This thread is about designing a binder against the N-terminal domain of a bacterial alpha-L-rhamnosidase from Bacillota. The sequence below may be one domain of the protein.

Target sequence: MVLPITKSARRFGYIIWNRSKNPEVEKMLDGLTTVKVYLNGFYLGEKKIDRKYYRISLGYKFTRALPEDAKFYVLKLEDKNKLKVECE

The site is a patch with a greasy middle and a charged rim. Strand residues Leu39, Phe42, Tyr43 and Leu44 supply much of the hydrophobic surface, along with Phe62 and Ala65 from a helix. Lys61 and Arg64 sit on the helical side, and Asn40, Gly41, Pro67, Asp69 and Ala70 lie in loops. Lys82, Glu86, Cys87 and Glu88 are on strands, so one edge is rich in acid.

The binder is a nanobody, numbered straight along the chain rather than by an antibody scheme.

Starting binder: QVQLQESGGGLVQPGGSLTLSCAASGYTFSDHNMGWFRQAPGKENEGVAAIYAIGGPTTYADSVKGRFTISRDNAKDTVYLRMNSLKPEDTAIYYCASKRSGGRGSRGSFYWGQGTQVTVSS

Co-folded model of the target and the binder:
């Protein structure tokens, strides 16, 4: 699935979704409290799923290191709890 | 064509140190995220360390944090893995990996080196 990399998400280091616009993210993450995050194939660690603000922290150093022409996160959940994050 | 060549592996006693190097050619090295993976006998390939192209942030597997350091030298098209306080469980073939940073082309597979053996034994 695809989420935009907003200016705020890039600046502050998040994957951010909207509960009403992106209900598929809630379905994908159903039953999980954490995910093992892989950014562009490299492991970043186990991260909490913040359901109050609908976000997962990648860390601002990593999101600010994404190329300016990267417009979208492409998300895939593998092996129950491995969140694979690519950028397009 | 892309080429990645690892070097610096060898036999070392527990508690020892090694530095691995990976020389890259055939592409614009500074545009690539670089990393090290390892595979021990009978185990799956695992990510060890990575350094991202833009800004240079690094990430490490929990099992190597505080002991291993990844760095890169864009002037020499080389990525390094300094390994300290080596343990027998660090014994593996270590592979250099490269993936283009950025939207287009970033969906492809890693480019891989051929590997270098690290053996930690008494």
């Amino acid at each position: 699935m695809v989420l935009p990399i907003t200016k705020s998400a890039r600046r502050f280091g998040y994957i951010i979704w909207n509960r009403s616009k992106n209900p598929e993210v809630e379905k994908m993450l159903d039953g999980l409290t954490t995910v093992k995050v892989y950014l562009n194939g490299f492991y970043l660690g186990e991260k909490k799923i913040d359901r109050k603000y609908y976000r997962i922290s990648l860390g601002y150093k990593f999101t600010r290191a994404l190329p300016e022409d990267a417009k979208f996160y492409v998300l895939k959940l593998e092996d129950k709890n491995k969140l694979k994050v690519e950028c397009e | 064509q892309v080429q990645l060549q690892e070097s610096g592996g060898g036999l070392v006693q527990p508690g020892g140190s090694l530095t691995l190097s990976c020389a890259a050619s055939g592409y614009t090295f500074s545009d690539h995220n670089m990393g090290w993976f390892r595979q021990a006998p009978g185990k799956e390939n695992e990510g060890v360390a990575a350094i991202y192209a833009i800004g240079g942030p690094t990430t490490y597997a929990d099992s190597v944090k505080g002991r291993f350091t990844i760095s890169r030298d864009n002037a020499k098209d080389t990525v390094y893995l300094r390994m300290n306080s080596l343990k027998p469980e660090d014994t593996a073939i270590y592979y250099c990996a490269s993936k283009r940073s950025g939207g287009r082309g970033s969906r492809g597979s890693f480019y891989w080196g051929q590997g270098t053996q690290v053996t930690v034994s008494s």

In its modelled complex, CDR2 covers the hydrophobic patch: Tyr52 reaches Leu39, Phe42 and Phe62, with Ile54, Pro57 and Thr59 around it. Asn33, Phe37, Ala50 and Phe110 meet Phe42. In CDR3, Lys99 pairs with the target's Glu86 and Arg107 with its Glu88.

Structures and binding effects here are all computed, not measured; they are plausible, but they remain predictions. Each mutant is compared with the running best, which at first is the starting binder.

## Mutant 1: Ile54→Phe

Ile54 is in CDR2, where it rests against the target's Ala65 and Pro67. The swap replaces a compact branched side chain with a flat aromatic ring.

The short version for Ile54→Phe: likely worse binding. The starting binder stays the running best.

Phe54 keeps Pro67 but loses Ala65, and Pro57 lets go of Ala65 too. There are gains elsewhere: Tyr52 adds a hydrogen bond to the backbone of Phe42, Lys99 reaches Asn40, and the backbone of Ser101 hydrogen-bonds to Asn40. They don't seem to compensate. My inference is that the ring is too bulky to sit well beside small Ala65.

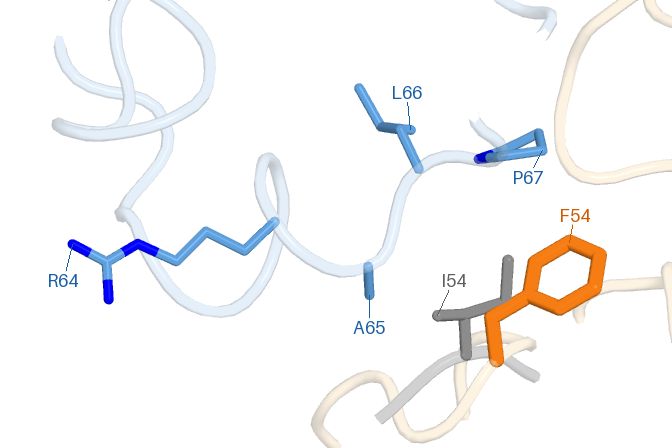
Ile54→Phe in close-up, with the old side chain in gray, the new one in orange and the target's Arg64, Ala65, Leu66 and Pro67 in blue. Each close-up shows one of several predicted models, with close polar atoms joined by dashes; the text counts only contacts that most of the models share.

## Mutant 2: Ala50→Ile

Ala50 is at the start of CDR2, with its small methyl group against the target's Phe42. Isoleucine is still hydrophobic, but considerably larger.

Ala50→Ile on the target: probable impairment, and a large one. The running best is unchanged.

The predicted complex has no placement worth trusting, so there are no new contacts to read. Size is the likely culprit, since both residues are greasy and the main difference is the extra bulk facing Phe42.

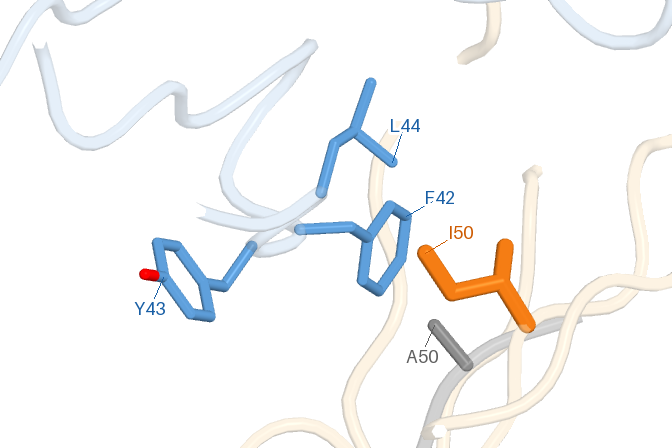
Ala50→Ile in close-up, with the target's Phe42, Tyr43 and Leu44.

## Mutant 3: Tyr52→Trp, Thr59→Trp, Gly102→Tyr, Gly103→Phe

Four swaps arrive together, all to aromatics. In CDR2, Tyr52 packs on Leu39, Phe42 and Phe62 and hydrogen-bonds to the backbone of Leu39, while Thr59 packs on Leu44 and Phe62 and hydrogen-bonds to the backbone of Tyr43. In CDR3, Gly102 and Gly103 only graze the target around Asp69 and Cys87.

The quadruple variant is thought to leave this binder less able to bind the target. It isn't carried forward.

Trp52 keeps its hydrophobic neighbors and adds Leu44, but its hydrogen bond is gone. Trp59 also loses its hydrogen bond, and trades Phe62 for Tyr43. Tyr102 gains Pro67, Ala70, Cys87 and Glu88, and Phe103 gains Glu86. Meanwhile Arg107 loses its salt bridge with Glu88. Perhaps the added surface doesn't repay those lost polar contacts, but the swaps can't be separated.

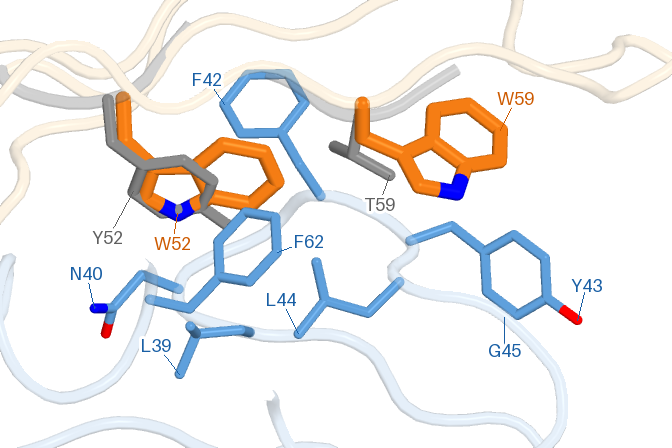
Tyr52→Trp and Thr59→Trp in close-up, with target residues including Leu39, Phe42, Tyr43, Leu44 and Phe62.

## Mutant 4: Pro57→Ala

Pro57, in CDR2, lies against the target's helix, touching Lys61, Phe62 and Ala65. Alanine trims the ring down to a methyl group.

For the Pro57→Ala variant, the interface with the target is predicted to bind much worse. The starting binder remains the running best.

Ala57 still meets Lys61 and Phe62, but no longer Ala65. The smaller side chain probably covers the helix less well, though one lost contact looks like a thin explanation for so large a drop.

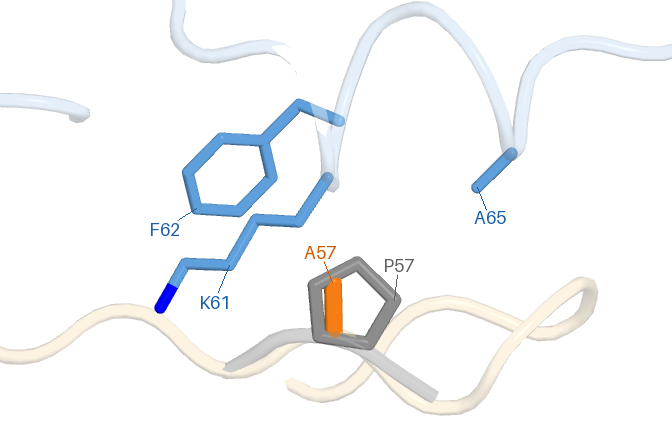
Pro57→Ala in close-up, with the target's Lys61, Phe62 and Ala65.

## Mutant 5: Gly103→His

Gly103 sits in CDR3, brushing Asp69, Cys87 and Glu88 without a firm contact. Histidine puts a polar ring there.

Once Gly103→His is in the sequence, affinity is expected to be essentially unchanged. The swap isn't kept.

His103 hydrogen-bonds to Asp69 and packs on Glu88. Asn33 also gains a hydrogen bond to Asn40, and Lys99 a contact with the same residue, while Arg107 no longer packs on Glu88. A plausible reading is that a polar side chain suits this acidic edge, but what it gains is offset elsewhere.

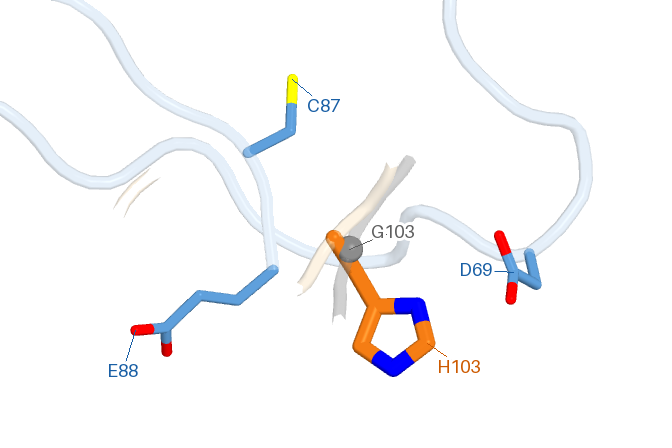
Gly103→His in close-up, with the target's Asp69, Cys87 and Glu88.

## Mutant 6: Asn33→Tyr, Tyr52→Leu, Ile54→Val, Phe110→His

This set spans all three CDRs. Asn33 in CDR1 packs on Phe42. Tyr52 holds Leu39, Phe42 and Phe62, Ile54 covers Ala65 and Pro67, and Phe110 in CDR3 lies on Gly41 and Phe42.

With all four in place, the binder is predicted to underperform the running best by a wide margin. Nothing carries over.

No reliable arrangement of the complex emerges, so the new contacts are unknown. Three of the four positions touch Phe42, and disturbing them together may well unsettle the center of the interface. Which swap matters most can't be told from this mutant.

## Mutant 7: Tyr52→Glu

Here Tyr52 changes alone. In the running best its ring packs on Leu39, Phe42 and Phe62, and its side chain hydrogen-bonds to the backbone of Leu39. Glutamate swaps the ring for a negatively charged chain.

The short version for Tyr52→Glu: likely much worse binding. The starting binder still leads.

The prediction doesn't commit to a binding arrangement. The likely reason is charge: a carboxylate is a poor companion for Leu39, Phe42 and Phe62.

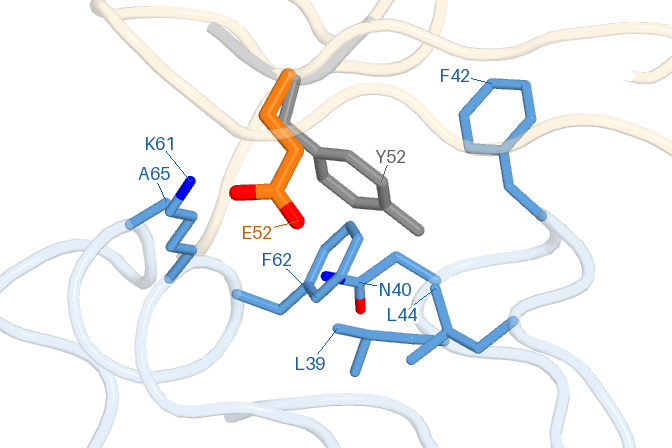
Tyr52→Glu in close-up, laid onto the earlier design's pose, with target residues including Leu39, Phe42, Lys61 and Phe62.

## Mutant 8: Tyr52→Met

The same CDR2 position again, from the same tyrosine with the same contacts. Methionine is hydrophobic and flexible, but has neither a ring nor a hydroxyl.

Tyr52→Met on the target: probable impairment, again a large one. The running best stays put.

Met52 still packs on Phe42 and Phe62, but both the packing and the hydrogen bond at Leu39 disappear, and Phe37 comes off Phe42. The binder's Glu44 gains a salt bridge with Lys82, and Lys99 gains a hydrogen bond to the backbone of Asn40. Those gains seem not to be enough, which suggests that hydrophobicity without an aromatic ring falls short here.

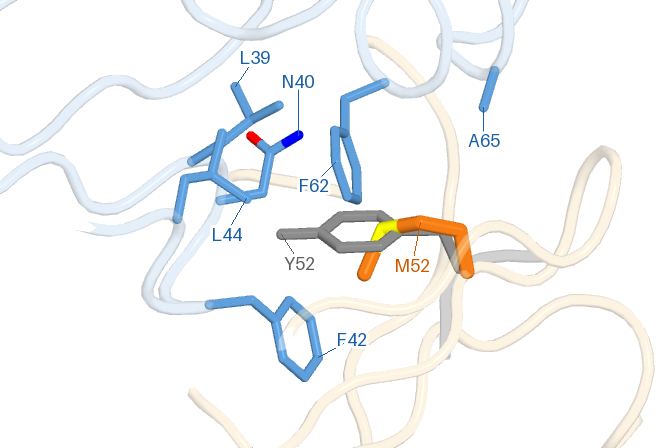
Tyr52→Met in close-up, with target residues including Leu39, Phe42, Leu44 and Phe62.

## Mutant 9: Asn33→Gly

Asn33 in CDR1 packs its side chain on the target's Phe42. Glycine removes that side chain altogether.

The Asn33→Gly variant is thought to leave this binder far less able to bind the target. It is dropped.

There is no dependable complex to inspect. Glycine has nothing to offer Phe42, and that missing contact is the simplest explanation, although it seems modest beside the size of the effect.

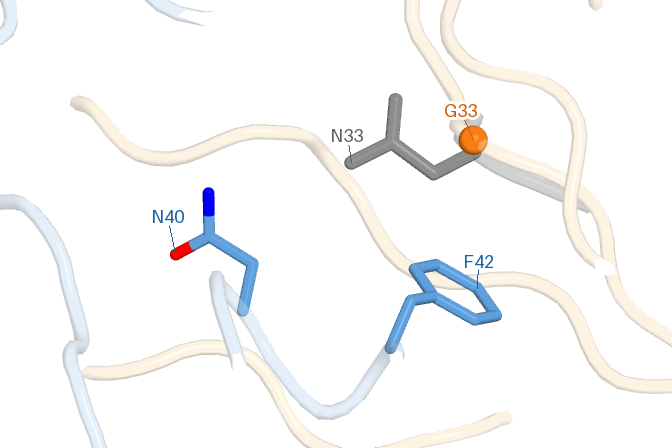
Asn33→Gly in close-up, with the target's Asn40 and Phe42.

## Mutant 10: Ser106→Val

Ser106 is in CDR3, and its side chain hydrogen-bonds to the backbone of the target's Cys87. Valine is a little larger and can't make that bond.

For the Ser106→Val variant, the interface with the target is predicted to bind no differently. The running best doesn't change.

Val106 makes only glancing contact with Cys87, and Lys99 picks up Asn40. The lost hydrogen bond was probably worth little overall, or its loss is balanced by small gains.

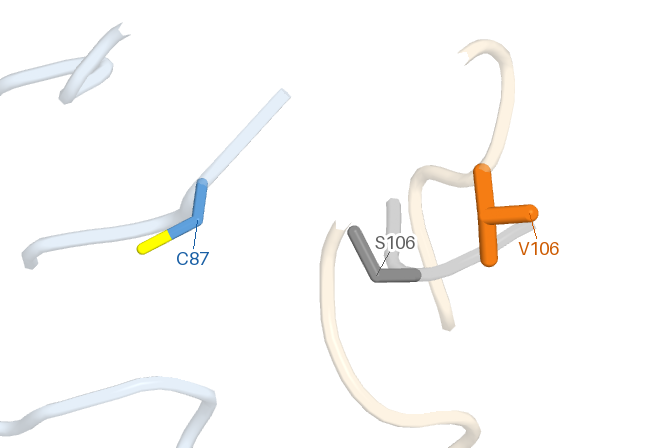
Ser106→Val in close-up, with the target's Cys87.

## Mutant 11: Phe110→Met

Phe110, late in CDR3, packs on the target's Gly41 and Phe42. Methionine gives up the ring for a slimmer, flexible chain that is still hydrophobic.

Once Phe110→Met is in the sequence, affinity is expected to be higher. This mutant becomes the running best.

Met110 touches the same Gly41 and Phe42. The changes are around it: Ala97 and Lys99 now pack on Phe42, and Glu44 forms a salt bridge with Lys82. In exchange, Tyr52 moves off Phe42, Thr59 loses its hydrogen bond to the Tyr43 backbone, and Arg107 stops packing on Glu88. Perhaps the slimmer side chain leaves its neighbors more room at Phe42, but the mixed contacts don't prove it.

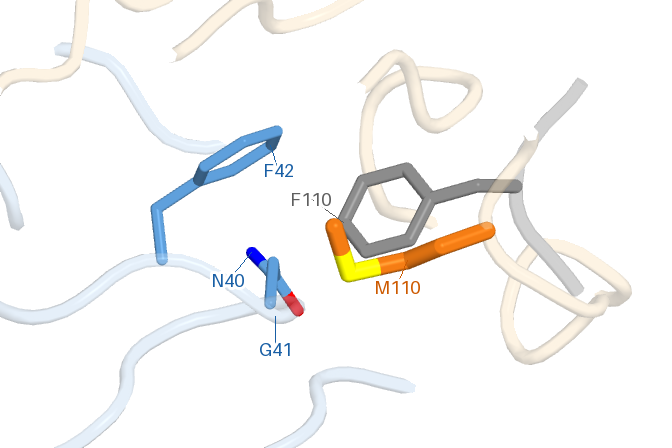
Phe110→Met in close-up, with the target's Asn40, Gly41 and Phe42.

## Mutant 12: Lys99→Arg

In the new running best, Lys99 of CDR3 packs on Asn40 and Phe42 and forms a salt bridge with Glu86. Arginine keeps the positive charge on a larger head group.

With Lys99→Arg in place, the binder is predicted to underperform the running best. The Met110 design stays in front.

Arg99 keeps Glu86 and Phe42 and hydrogen-bonds to the backbone of Asn40. Across the interface, though, Ile54 loses Ala65 and Pro67, and Pro57 loses Ala65. So the swap looks fine locally, and the likely cost is the weakened CDR2 contact with the helix side.

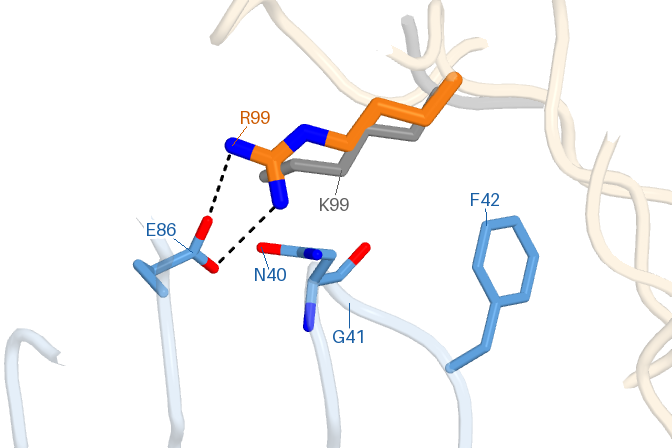
Lys99→Arg in close-up, with the target's Asn40, Gly41, Phe42 and Glu86.

## Mutant 13: Tyr52→Phe, Pro57→Ala, Lys99→Arg, Met110→Tyr

Four swaps on the Met110 design. Tyr52 now packs on Leu39, Leu44 and Phe62 and hydrogen-bonds to the backbone of Leu39. Pro57 covers Lys61, Phe62 and Ala65, Lys99 holds Glu86, and Met110 lies on Gly41 and Phe42.

The short version for this combination: likely much worse binding. The running best is kept.

Phe52 loses the hydrogen bond but regains Phe42. Ala57 loses Ala65, Arg99 keeps all of the lysine's contacts, and Tyr110 exchanges its packing for a hydrogen bond to the backbone of Gly41. Asn33 gains a hydrogen bond to Asn40, while Ala97 leaves Phe42. Pro57→Ala was predicted to be very damaging alone in the starting binder, so it may contribute here, but the blame can't be divided.

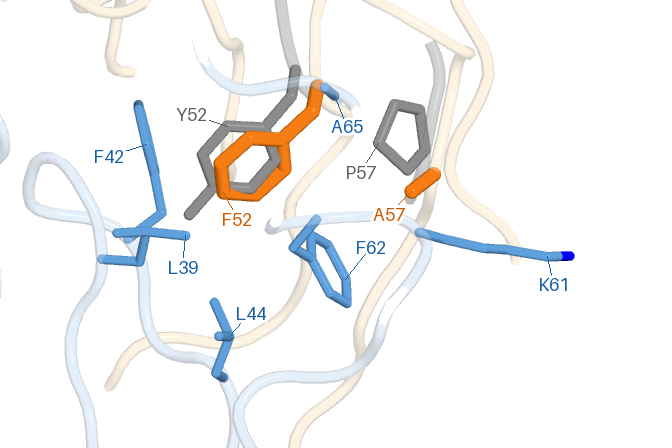
Tyr52→Phe and Pro57→Ala in close-up, with target residues including Leu39, Phe42, Lys61, Phe62 and Ala65.

## Mutant 14: Gly35→Glu, Ala50→Ser, Thr59→Ser, Gly102→Arg

Gly35 in CDR1 skims Phe42, and Ala50 packs on it. Thr59 packs on Leu44 and Phe62, and Gly102 in CDR3 passes close to Asn40 and Pro67. All four swaps bring in polar or charged residues.

The combination on the target: probable impairment, and a severe one. None of it is carried forward.

The modelled complex is too uncertain to read. Adding polarity, and a negative charge near Phe42 in particular, is a reasonable suspect, but nothing here isolates it.

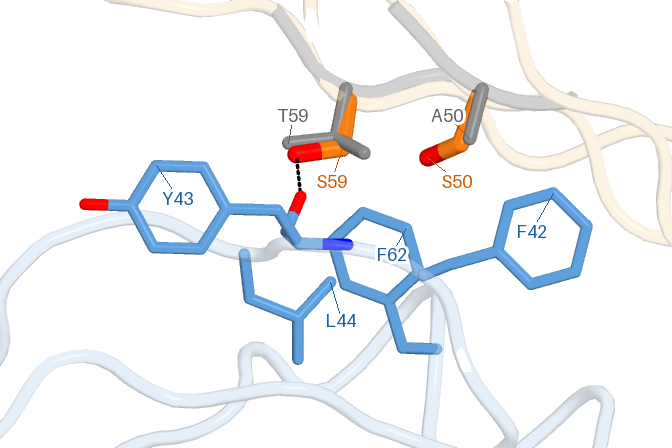
Thr59→Ser and Ala50→Ser in close-up, with the target's Phe42, Tyr43, Leu44 and Phe62.

## Mutant 15: Tyr52→Phe, Gly56→Asn, Lys99→Arg, Gly103→Ala

Still on the Met110 design, Tyr52 and Lys99 have the contacts described above. Gly56 in CDR2 has no lasting contact with the target, and Gly103 in CDR3 only skirts the Pro67 to Ala70 loop and the Cys87 strand.

This variant is thought to leave the binder better able to bind the target. All four swaps are carried forward in the new running best.

Phe52 gives up the hydrogen bond to Leu39 but packs on Leu39, Phe42, Leu44 and Phe62. Arg99 keeps Glu86, Asn40 and Phe42 and hydrogen-bonds to the backbone of Asn40. Asn56 still has no steady contact, Ala103 just reaches Cys87, and Arg104 now packs on Glu88. Ile54 loses Pro67 and Ala97 loses Phe42. Lys99→Arg alone looked harmful on this same background, so it doesn't explain the gain by itself. The fuller hydrophobic contact of Phe52 may help.

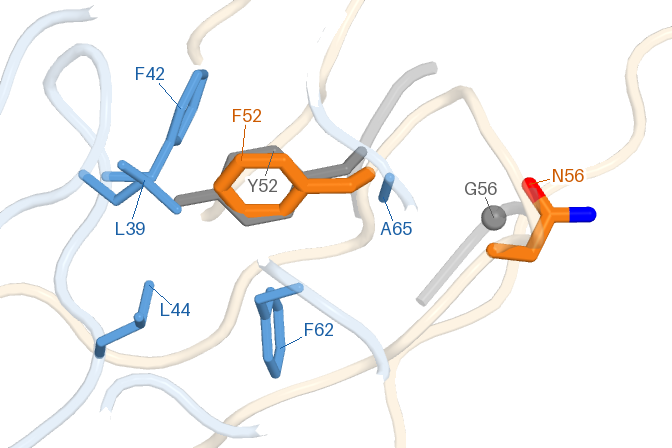
Tyr52→Phe and Gly56→Asn in close-up, with the target's Leu39, Phe42, Leu44, Phe62 and Ala65.

## Mutant 16: Ser101→Ala

Ser101 is in CDR3 and comes only loosely near the target's Pro67. Alanine removes its hydroxyl.

For the Ser101→Ala variant, the interface with the target is predicted to bind better. It becomes the running best.

Ala101 itself has only light contact with Asn40 and Pro67. The gains are at other residues: Phe52 now packs on Asn40 and Ala65 as well, and Arg107 has a salt bridge with Glu88. Losing a hydroxyl that had no partner on the target may cost little, but the contacts don't show how this swap would produce the distant gains.

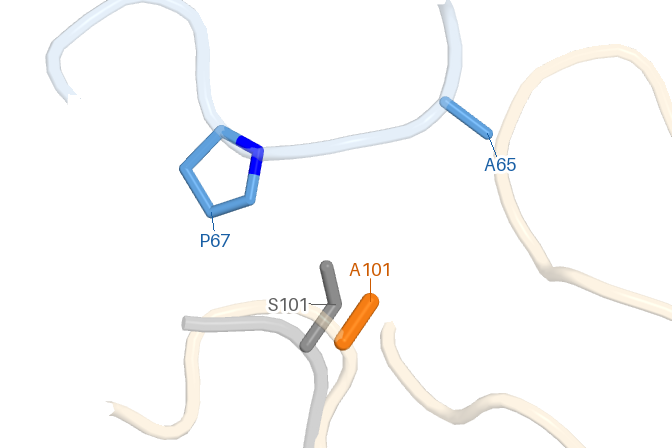
Ser101→Ala in close-up, with the target's Ala65 and Pro67.

## Mutant 17: Ile54→Trp

Back in CDR2, Ile54 now packs on Ala65 alone. Tryptophan is the largest side chain available.

Once Ile54→Trp is in the sequence, affinity is expected to be much lower. The Ala101 design remains the running best.

Trp54 does keep Ala65. But Phe52 loses Asn40 and Ala65, and Arg104 loses its salt bridge with Asp69. The bulk probably disturbs its neighbors more than it helps its own contact.

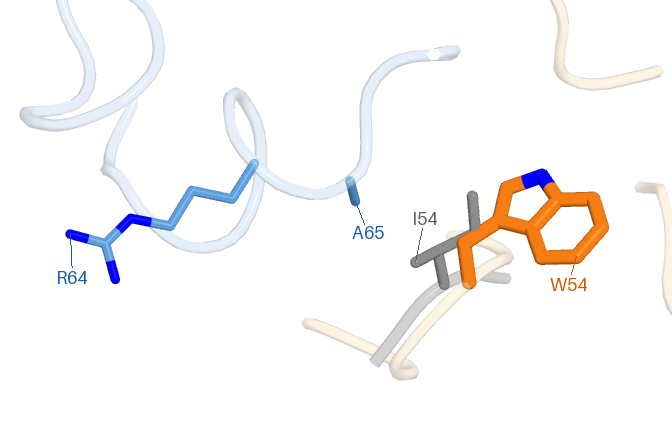
Ile54→Trp in close-up, with the target's Arg64 and Ala65.

## Mutant 18: Pro57→Trp

In the running best, Pro57 packs on Lys61 and Phe62. This swap replaces its compact ring with a much larger one.

With Pro57→Trp in place, the binder is predicted to underperform the running best by a wide margin. It is set aside.

Trp57 still packs on Lys61 and Phe62, so the direct contact survives. Phe52, however, loses Leu39, Asn40 and Ala65. The binder's Glu44 ends up near the target's Asp79, a like-charge pairing, while the backbone of Asn45 hydrogen-bonds to Lys82. Size is again the likely problem.

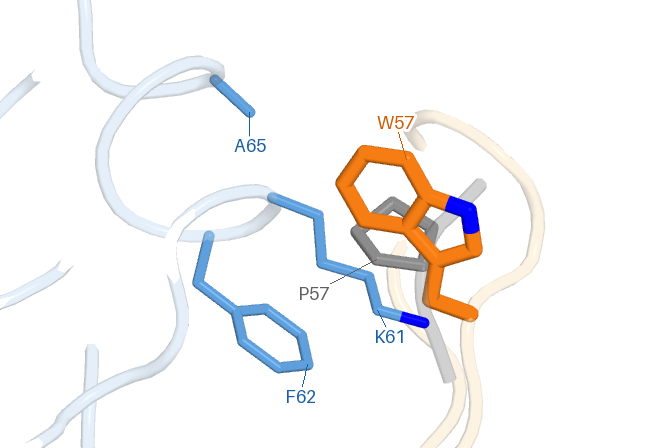
Pro57→Trp in close-up, with the target's Lys61, Phe62 and Ala65.

## Mutant 19: Ile54→Leu

Ile54 packs on Ala65. Leucine has the same size and the same greasy character, with the branch placed differently.

The short version for Ile54→Leu: likely no change. The running best keeps its isoleucine.

Leu54 packs on Ala65 just as before, with no other contact shifts. That fits two side chains so alike in size and polarity.

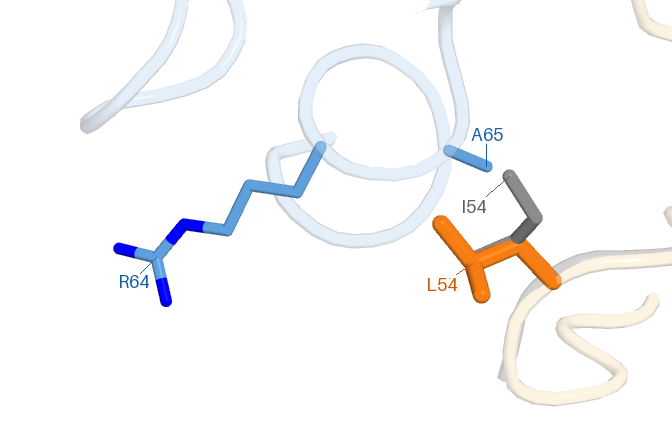
Ile54→Leu in close-up, with the target's Arg64 and Ala65.

## Where the sequence ends up

The overall best is the Ser101→Ala mutant, which also carries Phe110→Met, Tyr52→Phe, Gly56→Asn, Lys99→Arg and Gly103→Ala. It is predicted to bind far better than the starting binder, and its modelled interface is a confident one.

Final binder: QVQLQESGGGLVQPGGSLTLSCAASGYTFSDHNMGWFRQAPGKENEGVAAIFAIGNPTTYADSVKGRFTISRDNAKDTVYLRMNSLKPEDTAIYYCASRRAGARGSRGSMYWGQGTQVTVSS

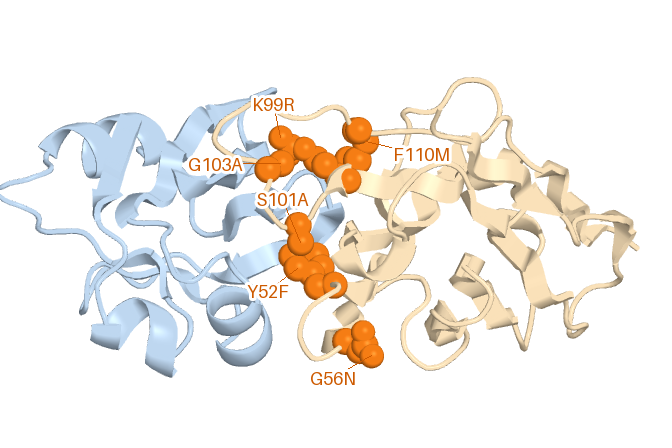
The whole final complex, with the target in pale blue, the binder in pale orange and the side chains that differ from the start as orange spheres.

## What this target wants from a binder

The predictions favor a hydrophobic CDR2 laid over Leu39, Phe42, Leu44 and Phe62. Position 52 is the heart of it and seems to want an aromatic ring: Glu and Met each look very damaging alone. Phe appears in the best design, but it was never tested by itself, and it also occurs in a failed combination.

Around that ring, fit matters more than bulk. Position 57 favors proline, since both the smaller Ala and the larger Trp are predicted to do much worse. Position 54 accepts Ile or Leu against Ala65, but not Phe or Trp. Position 50 looks best small, as Ile is badly tolerated. Position 33 needs a side chain for Phe42, and Asn serves; Gly doesn't. Thr59 was changed only within losing combinations, so keeping it is the cautious choice.

In CDR3, a flexible hydrophobic Met at 110 is favored over Phe. Position 99 should stay positively charged to face Glu86; Arg looks worse alone but belongs to a winning combination, so the choice between Lys and Arg depends on context. Arg104 and Arg107 suit Asp69 and Glu88. Positions 103 and 106 look forgiving, and Ala at 101 is favored over Ser.

What to avoid, on these predictions, is negative charge against the hydrophobic patch, oversized side chains at 50, 54 and 57, and judging a swap only by its own contacts. Several losing mutants keep theirs while the neighbors let go.